Scientist: The target is a type I restriction enzyme R protein N-terminal domain-containing protein.

Target sequence: MNYPASLIAIEKEIQMGELKKRFDILVYKNDHPWLLIECKEMNTPIDEVVMQQLLRYQTVVQASYLIVTNGNDTRGIGRENDQLITLNTIPVYQ

Starting minibinder sequence: QNPAPLPSTPDEFIDQTLDALLGPYLSPEELSIQKEKMKAKVKNGGMKGFKEGLREVKKIVEKKQ

This is the structural model for those sequences.
Amino acid sequence: MNYPASLIAIEKEIQMGELKKRFDILVYKNDHPWLLIECKEMNTPIDEVVMQQLLRYQTVVQASYLIVTNGNDTRGIGRENDQLITLNTIPVYQ
Amino acid sequence: QNPAPLPSTPDEFIDQTLDALLGPYLSPEELSIQKEKMKAKVKNGGMKGFKEGLREVKKIVEKKQ
Repeated sequence: MNYPASLIAIEKEIQMGELKKRFDILVYKNDHPWLLIECKEMNTPIDEVVMQQLLRYQTVVQASYLIVTNGNDTRGIGRENDQLITLNTIPVYQ
Repeated sequence: QNPAPLPSTPDEFIDQTLDALLGPYLSPEELSIQKEKMKAKVKNGGMKGFKEGLREVKKIVEKKQ
């Protein structure tokens, strides 16, 4: 199929080497993962442990942006020009 | 065009996420209706409510593709 089946996948598993991780939201761009979002319960703090886990995912995943949120606190890490960046905005799909 | 800062409330998170996912497909009025529906789901069920509402968002996007 030359046509993507869906731009948005919900509760999609991604193979990252030997690791498999299910993300709550996956947005594709040009048939490749572009934005991955992990949703925590609203009362789960987004702390240093959570952010270290996100960093580990970012080193192995091919998506441009990874975001974790509990609804009250939203944080993200991107890869632009082969450099890791801390997100200060939600990326705009174009 | 300017990127918005990362959200610091559930309403901001919903607004920004639905802008990104549904903005290309819906008029401002239709988009506002979907945002209010999602805010109600999150108020009632937290992030589980958000994930349930995303199934409706996905259907909207698929219908417009």

All structures and outcomes here come from computed predictions, not binding measurements.

What does F13D+G46A do to the binder in the first round?

Colleague: It brings a large predicted loss. Binder F13 originally rests against target T69, while binder G46 only grazes target M42. The variant cannot be placed reliably. Burying a charged aspartate may be costly, though either replacement could be responsible. Neither is kept.

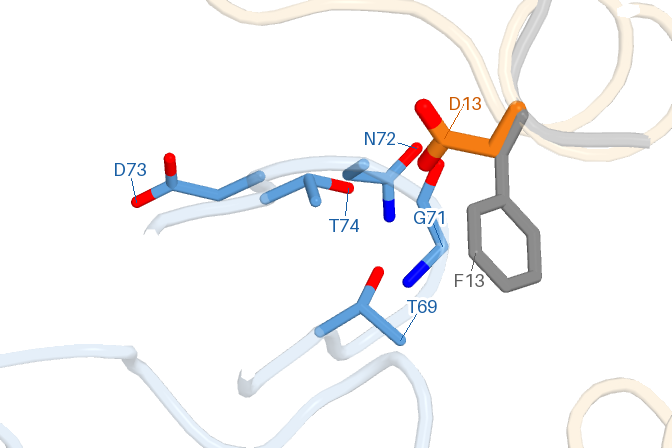
Binder F13D, overlaid on the earlier pose near target T69 and G71, with the old side chain gray, the new one orange and target residues blue. The close-ups each come from a single predicted structure, whose polar contacts are dashed; a bond that most other predictions lack is treated as absent in the text.

Scientist: What about T17M+Y25F, both in helix 1?

Colleague: Predicted binding is greatly improved, and this becomes the working design. Binder T17 and Y25 hardly reach target I90 and L7, respectively. Now M17 nestles against target I37 and I90, and F25 against target L7 and Y93. Binder A20 also gains a backbone hydrogen bond to target Y93. Both replacements remove a hydroxyl, which probably suits this hydrophobic surface.

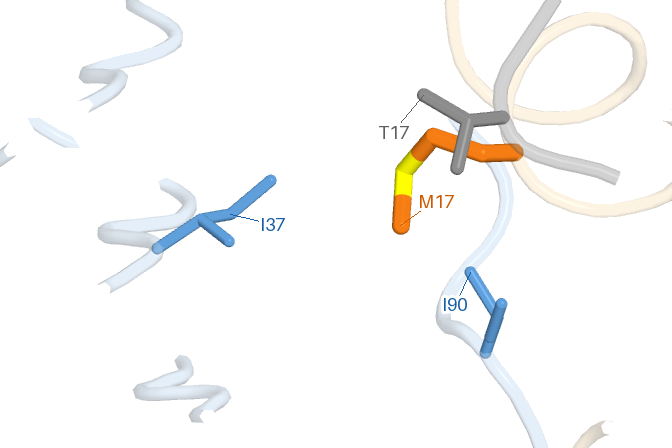
Binder T17M beside target I37 and I90.

Scientist: How does P10N+M47Q compare with that?

Colleague: It is much less likely to bind, by the model, and is dropped. Binder P10 normally meets target M42 and N72, and M47, in helix 3, meets target C39 and N70. With polar amides at both positions, no dependable complex emerges, perhaps because nonpolar packing is lost.

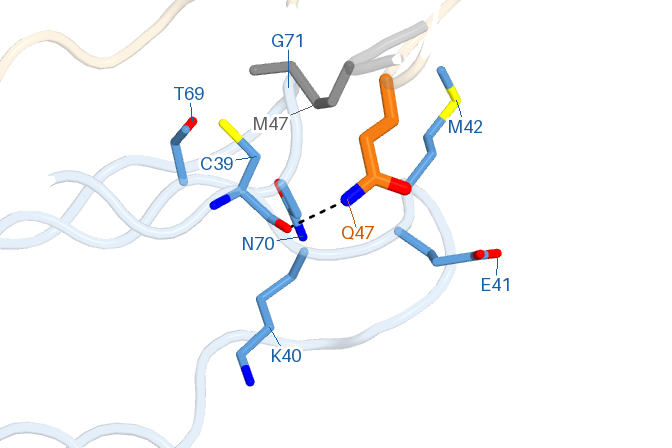
Binder M47Q near target C39, M42 and N70.

Scientist: And A4S+F13N?

Colleague: The pair is predicted to be strongly deleterious, so the working design stands. Binder A4 only brushes target N88 and T89, whereas F13 lies against target T69 and G71. The variant's placement is uncertain, but a polar residue at position 13 is again a suspect.

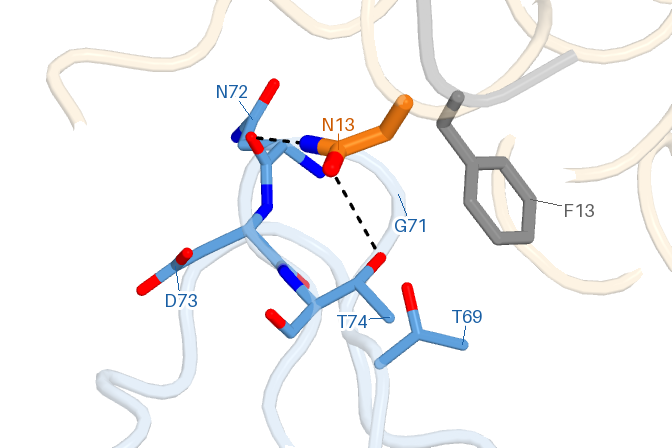
Binder F13N near target T69, G71 and T74.

Scientist: What happens with M17I+F25Y?

Colleague: Predicted binding is reduced, and M17 and F25 stay. Binder I17 keeps target I37 but loses I90, and Y25 gives up the contacts with target L7 and Y93. The backbone hydrogen bond from binder A20 also disappears. Isoleucine's shorter reach and tyrosine's hydroxyl may both contribute.

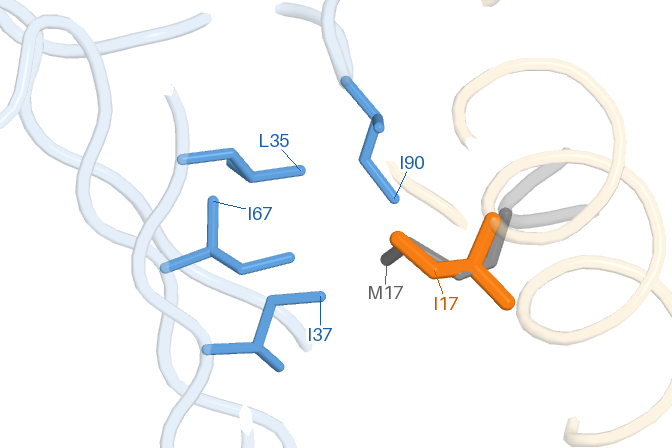
Binder M17I among target L35, I37, I67 and I90.

Scientist: Next is M17L+E62D.

Colleague: That is expected to be a much weaker binder and is set aside. Binder L17 meets target I25 instead of I37 and I90, and binder P10 loses target M42 and N72. Binder D62 preserves glutamate's hydrogen bond to target S6, so I suspect that branched leucine fits less well than flexible methionine.

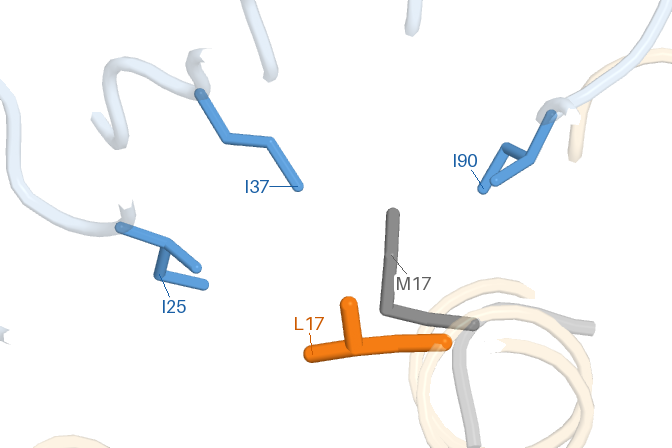
Binder M17L with target I25, I37 and I90.

Scientist: How does F13T+E62K fare?

Colleague: The predicted loss is large, and both are discarded. Binder F13 had covered target T69 and G71, and E62 had hydrogen-bonded to target S6. The model finds no convincing arrangement afterward. Threonine may be too small and polar, and the charge reversal could add to the cost.

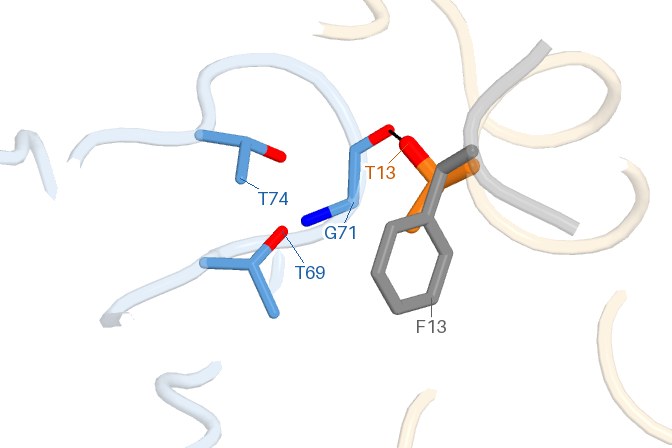
Binder F13T beside target T69, G71 and T74.

Scientist: What comes of A4H+P24K?

Colleague: A predicted gain, and both enter the working design. Binder H4, like alanine, only skims target N88 and T89. In helix 1, K24 retains proline's contact with target Y93 and also reaches Q94, hydrogen-bonding to its backbone. That plausibly outweighs the lost contact between binder P3 and target T89, although the replacements are not separated.

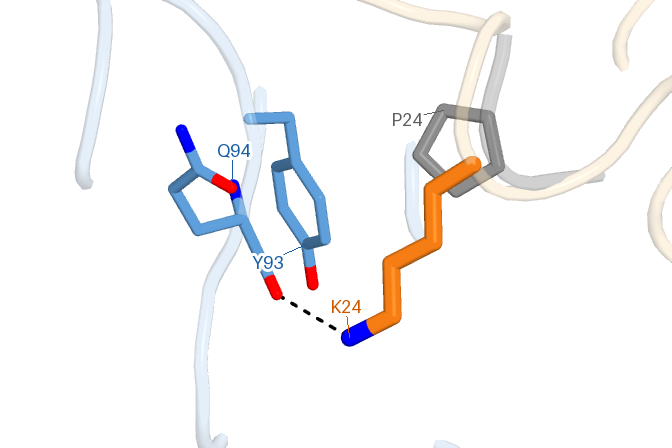
Binder P24K beside target Y93 and Q94.

Scientist: And from there, F13G+K24I?

Colleague: Predicted binding is sharply reduced, so neither carries forward. The binder has no trustworthy placement. Glycine removes the side chain that met target T69 and G71, and isoleucine cannot make lysine's side-chain hydrogen bond to target Q94. Either could matter.

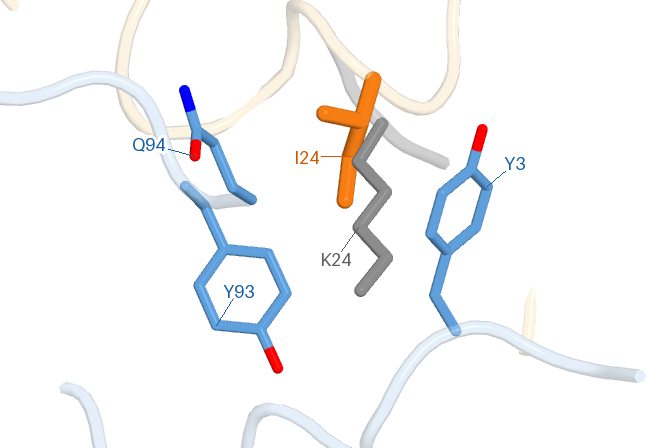
Binder K24I near target Y3, Y93 and Q94.

Scientist: What does M17L+L21K+M47L give?

Colleague: A design far less likely to bind, by the model, which is not kept. Beforehand, binder M17 touches target I37 and I90, L21 touches target V27, and M47 touches target C39 and N70. The new contacts cannot be read reliably. Adding a charge while reshaping both methionines probably disrupts the hydrophobic face.

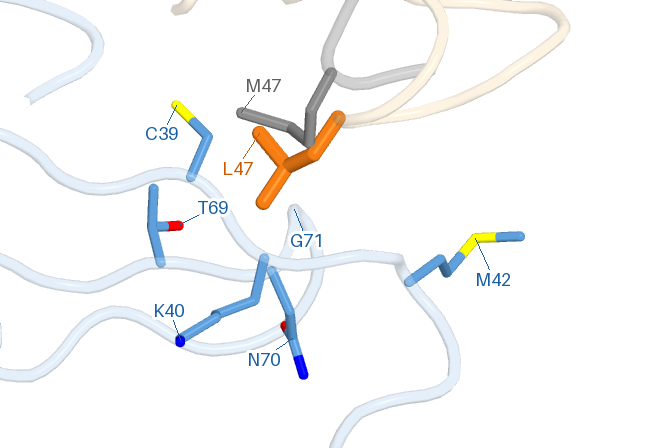
Binder M47L near target C39, M42 and N70.

Scientist: What about F25Y+M47L?

Colleague: It is predicted to be highly deleterious, leaving the working design as it is. Binder Y25 only grazes target L7 and Y93, where phenylalanine sat closely. Binder L47 holds target C39 but loses N70. Other contacts shift too, but this fits a preference for no hydroxyl at 25 and a longer reach at 47.

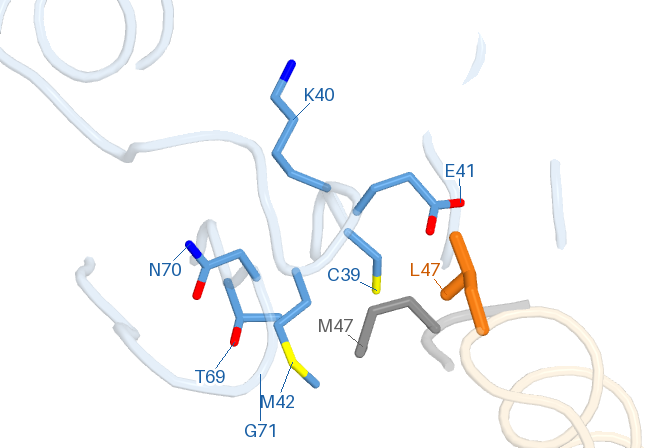
Binder M47L with target C39, K40, E41 and N70.

Scientist: How does the round with S8T+F13L+L21V turn out?

Colleague: Predicted binding is essentially unchanged, and the set is not adopted. Binder T8, like serine, stays at the fringe near target N72. Binder L13 keeps target T69 but not G71, which binder P10 and M47 now contact. Binder V21 still meets target V27. Smaller hydrophobic residues seem tolerable at 13 and 21.

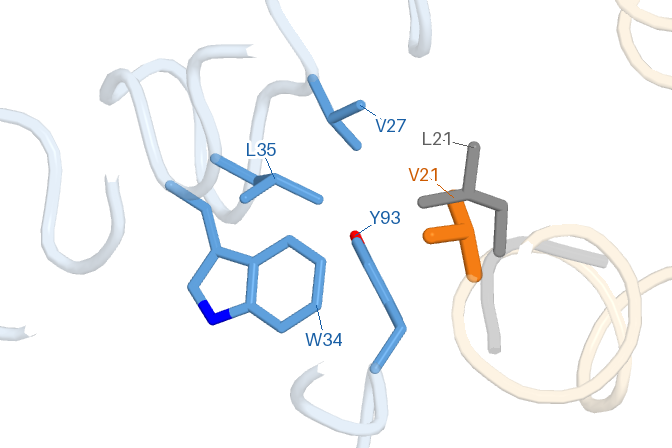
Binder L21V among target V27, W34, L35 and Y93.

Scientist: And L6V+Q16R?

Colleague: That causes a large predicted loss and is rejected. Binder L6, in the opening loop, lies against target T74, N88 and T89, with a backbone hydrogen bond to N88. Binder Q16 scarcely reaches target I90. No clear binding mode remains. Shorter valine may loosen the loop, though arginine could also interfere.

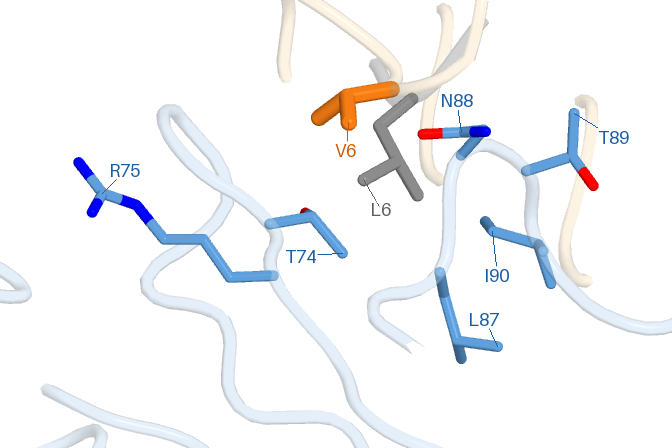
Binder L6V, overlaid on the earlier pose near target T74, N88 and T89.

Scientist: What is the effect of L6T+S8K+L21K?

Colleague: It is expected to make a far weaker binder, so nothing is retained. The model cannot settle on a complex. Binder S8 was only marginally in contact with target N72, so the likelier causes are polar replacements for the leucines facing target T74 and V27.

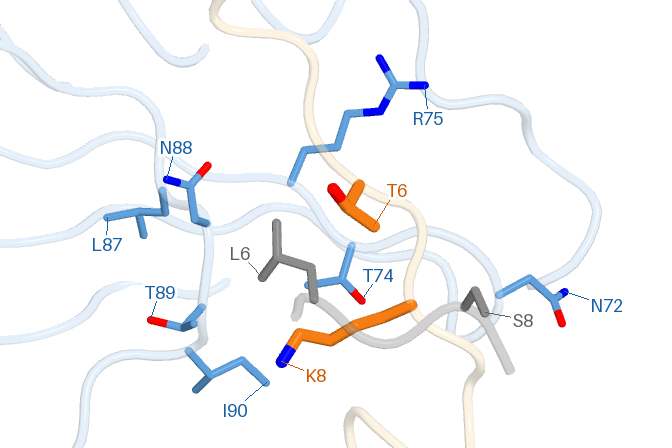
Binder L6T+S8K, overlaid on the earlier pose near target N72, T74 and N88.

Scientist: How about S8K+F13L+L22V?

Colleague: Predicted binding is improved, making this the working design. Binder K8 still only brushes target N72, and L13 keeps target T69 while binder P10 and M47 take over at target G71. Binder V22 just reaches target L7 and I8, where leucine made no lasting contact, and binder Q1 gains a hydrogen bond to target Q94. F13L also appeared in the neutral round, and these contacts do not clearly explain the gain.

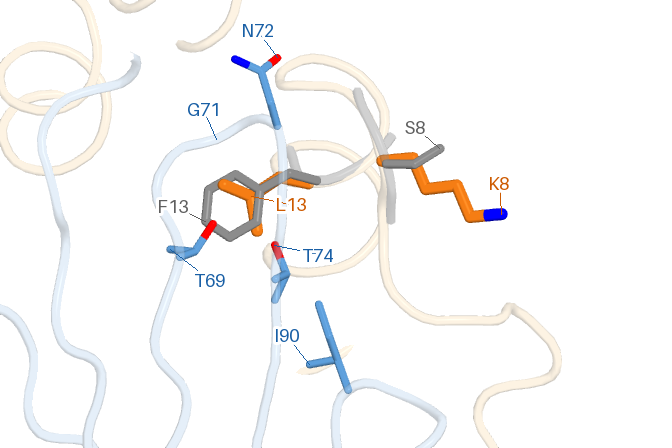
Binder F13L+S8K near target T69, G71 and N72.

Scientist: What follows from L21F+M47T+K58L?

Colleague: Predicted binding is greatly reduced, and the set is dropped. Binder F21 trades target V27 for W34, L35, I37 and I90. Binder T47 hydrogen-bonds to the backbone of target K40 but loses methionine's packing against target C39, M42, N70 and G71. Binder L58 touches target I8 and I10 without lysine's hydrogen bonds to target S6 and I8. The new contacts apparently do not make up for those lost.

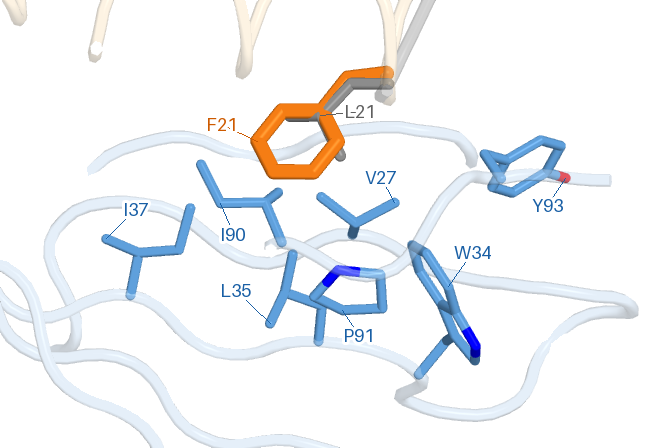
Binder L21F among target V27, W34, L35, I37 and I90.

Scientist: Which design is best overall?

Colleague: The one carrying A4H+S8K+F13L+T17M+L22V+P24K+Y25F, which is expected to be a much stronger binder than the starting design.

Its sequence: QNPHPLPKTPDELIDQMLDALVGKFLSPEELSIQKEKMKAKVKNGGMKGFKEGLREVKKIVEKKQ

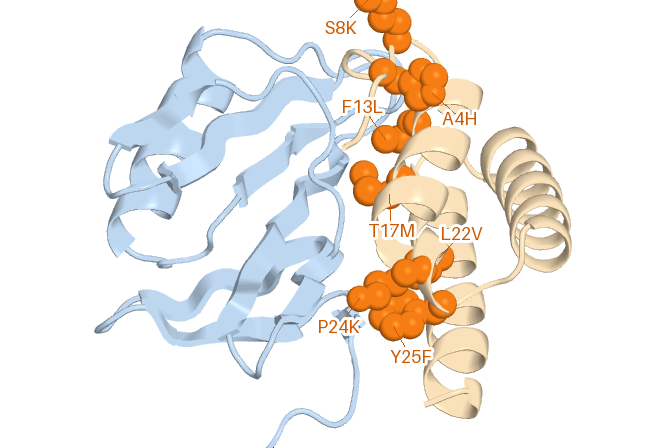
The final complex, with the target pale blue, the binder pale orange and side chains that differ from the start as orange spheres.

Scientist: So what does this target want from a binder?

Colleague: The predictions favor a closely fitted hydrophobic face, though grouped replacements make each position's role an inference. On binder helix 1, that means phenylalanine or leucine at 13 against target T69, methionine at 17 spanning target I37 and I90, leucine or perhaps valine at 21 against target V27, and phenylalanine at 25 against target L7 and Y93. Binder P10 covers target M42, while binder L6 holds the loop beside target N88. On helix 3, they favor methionine at 47 across target C39 and N70, with the unvaried binder F50 and L54 resting on target I25.

Around that face, they favor polar side chains that can hydrogen-bond: binder K24 to target Q94, and binder K58 and E62 to target S6. Binder K51, also unvaried, adds salt bridges to target E11 and D24. The predictions argue against polar residues or glycine at binder position 13, lysine at 21, tyrosine at 25, smaller side chains at 6, and branched substitutes for the methionines at 17 and 47.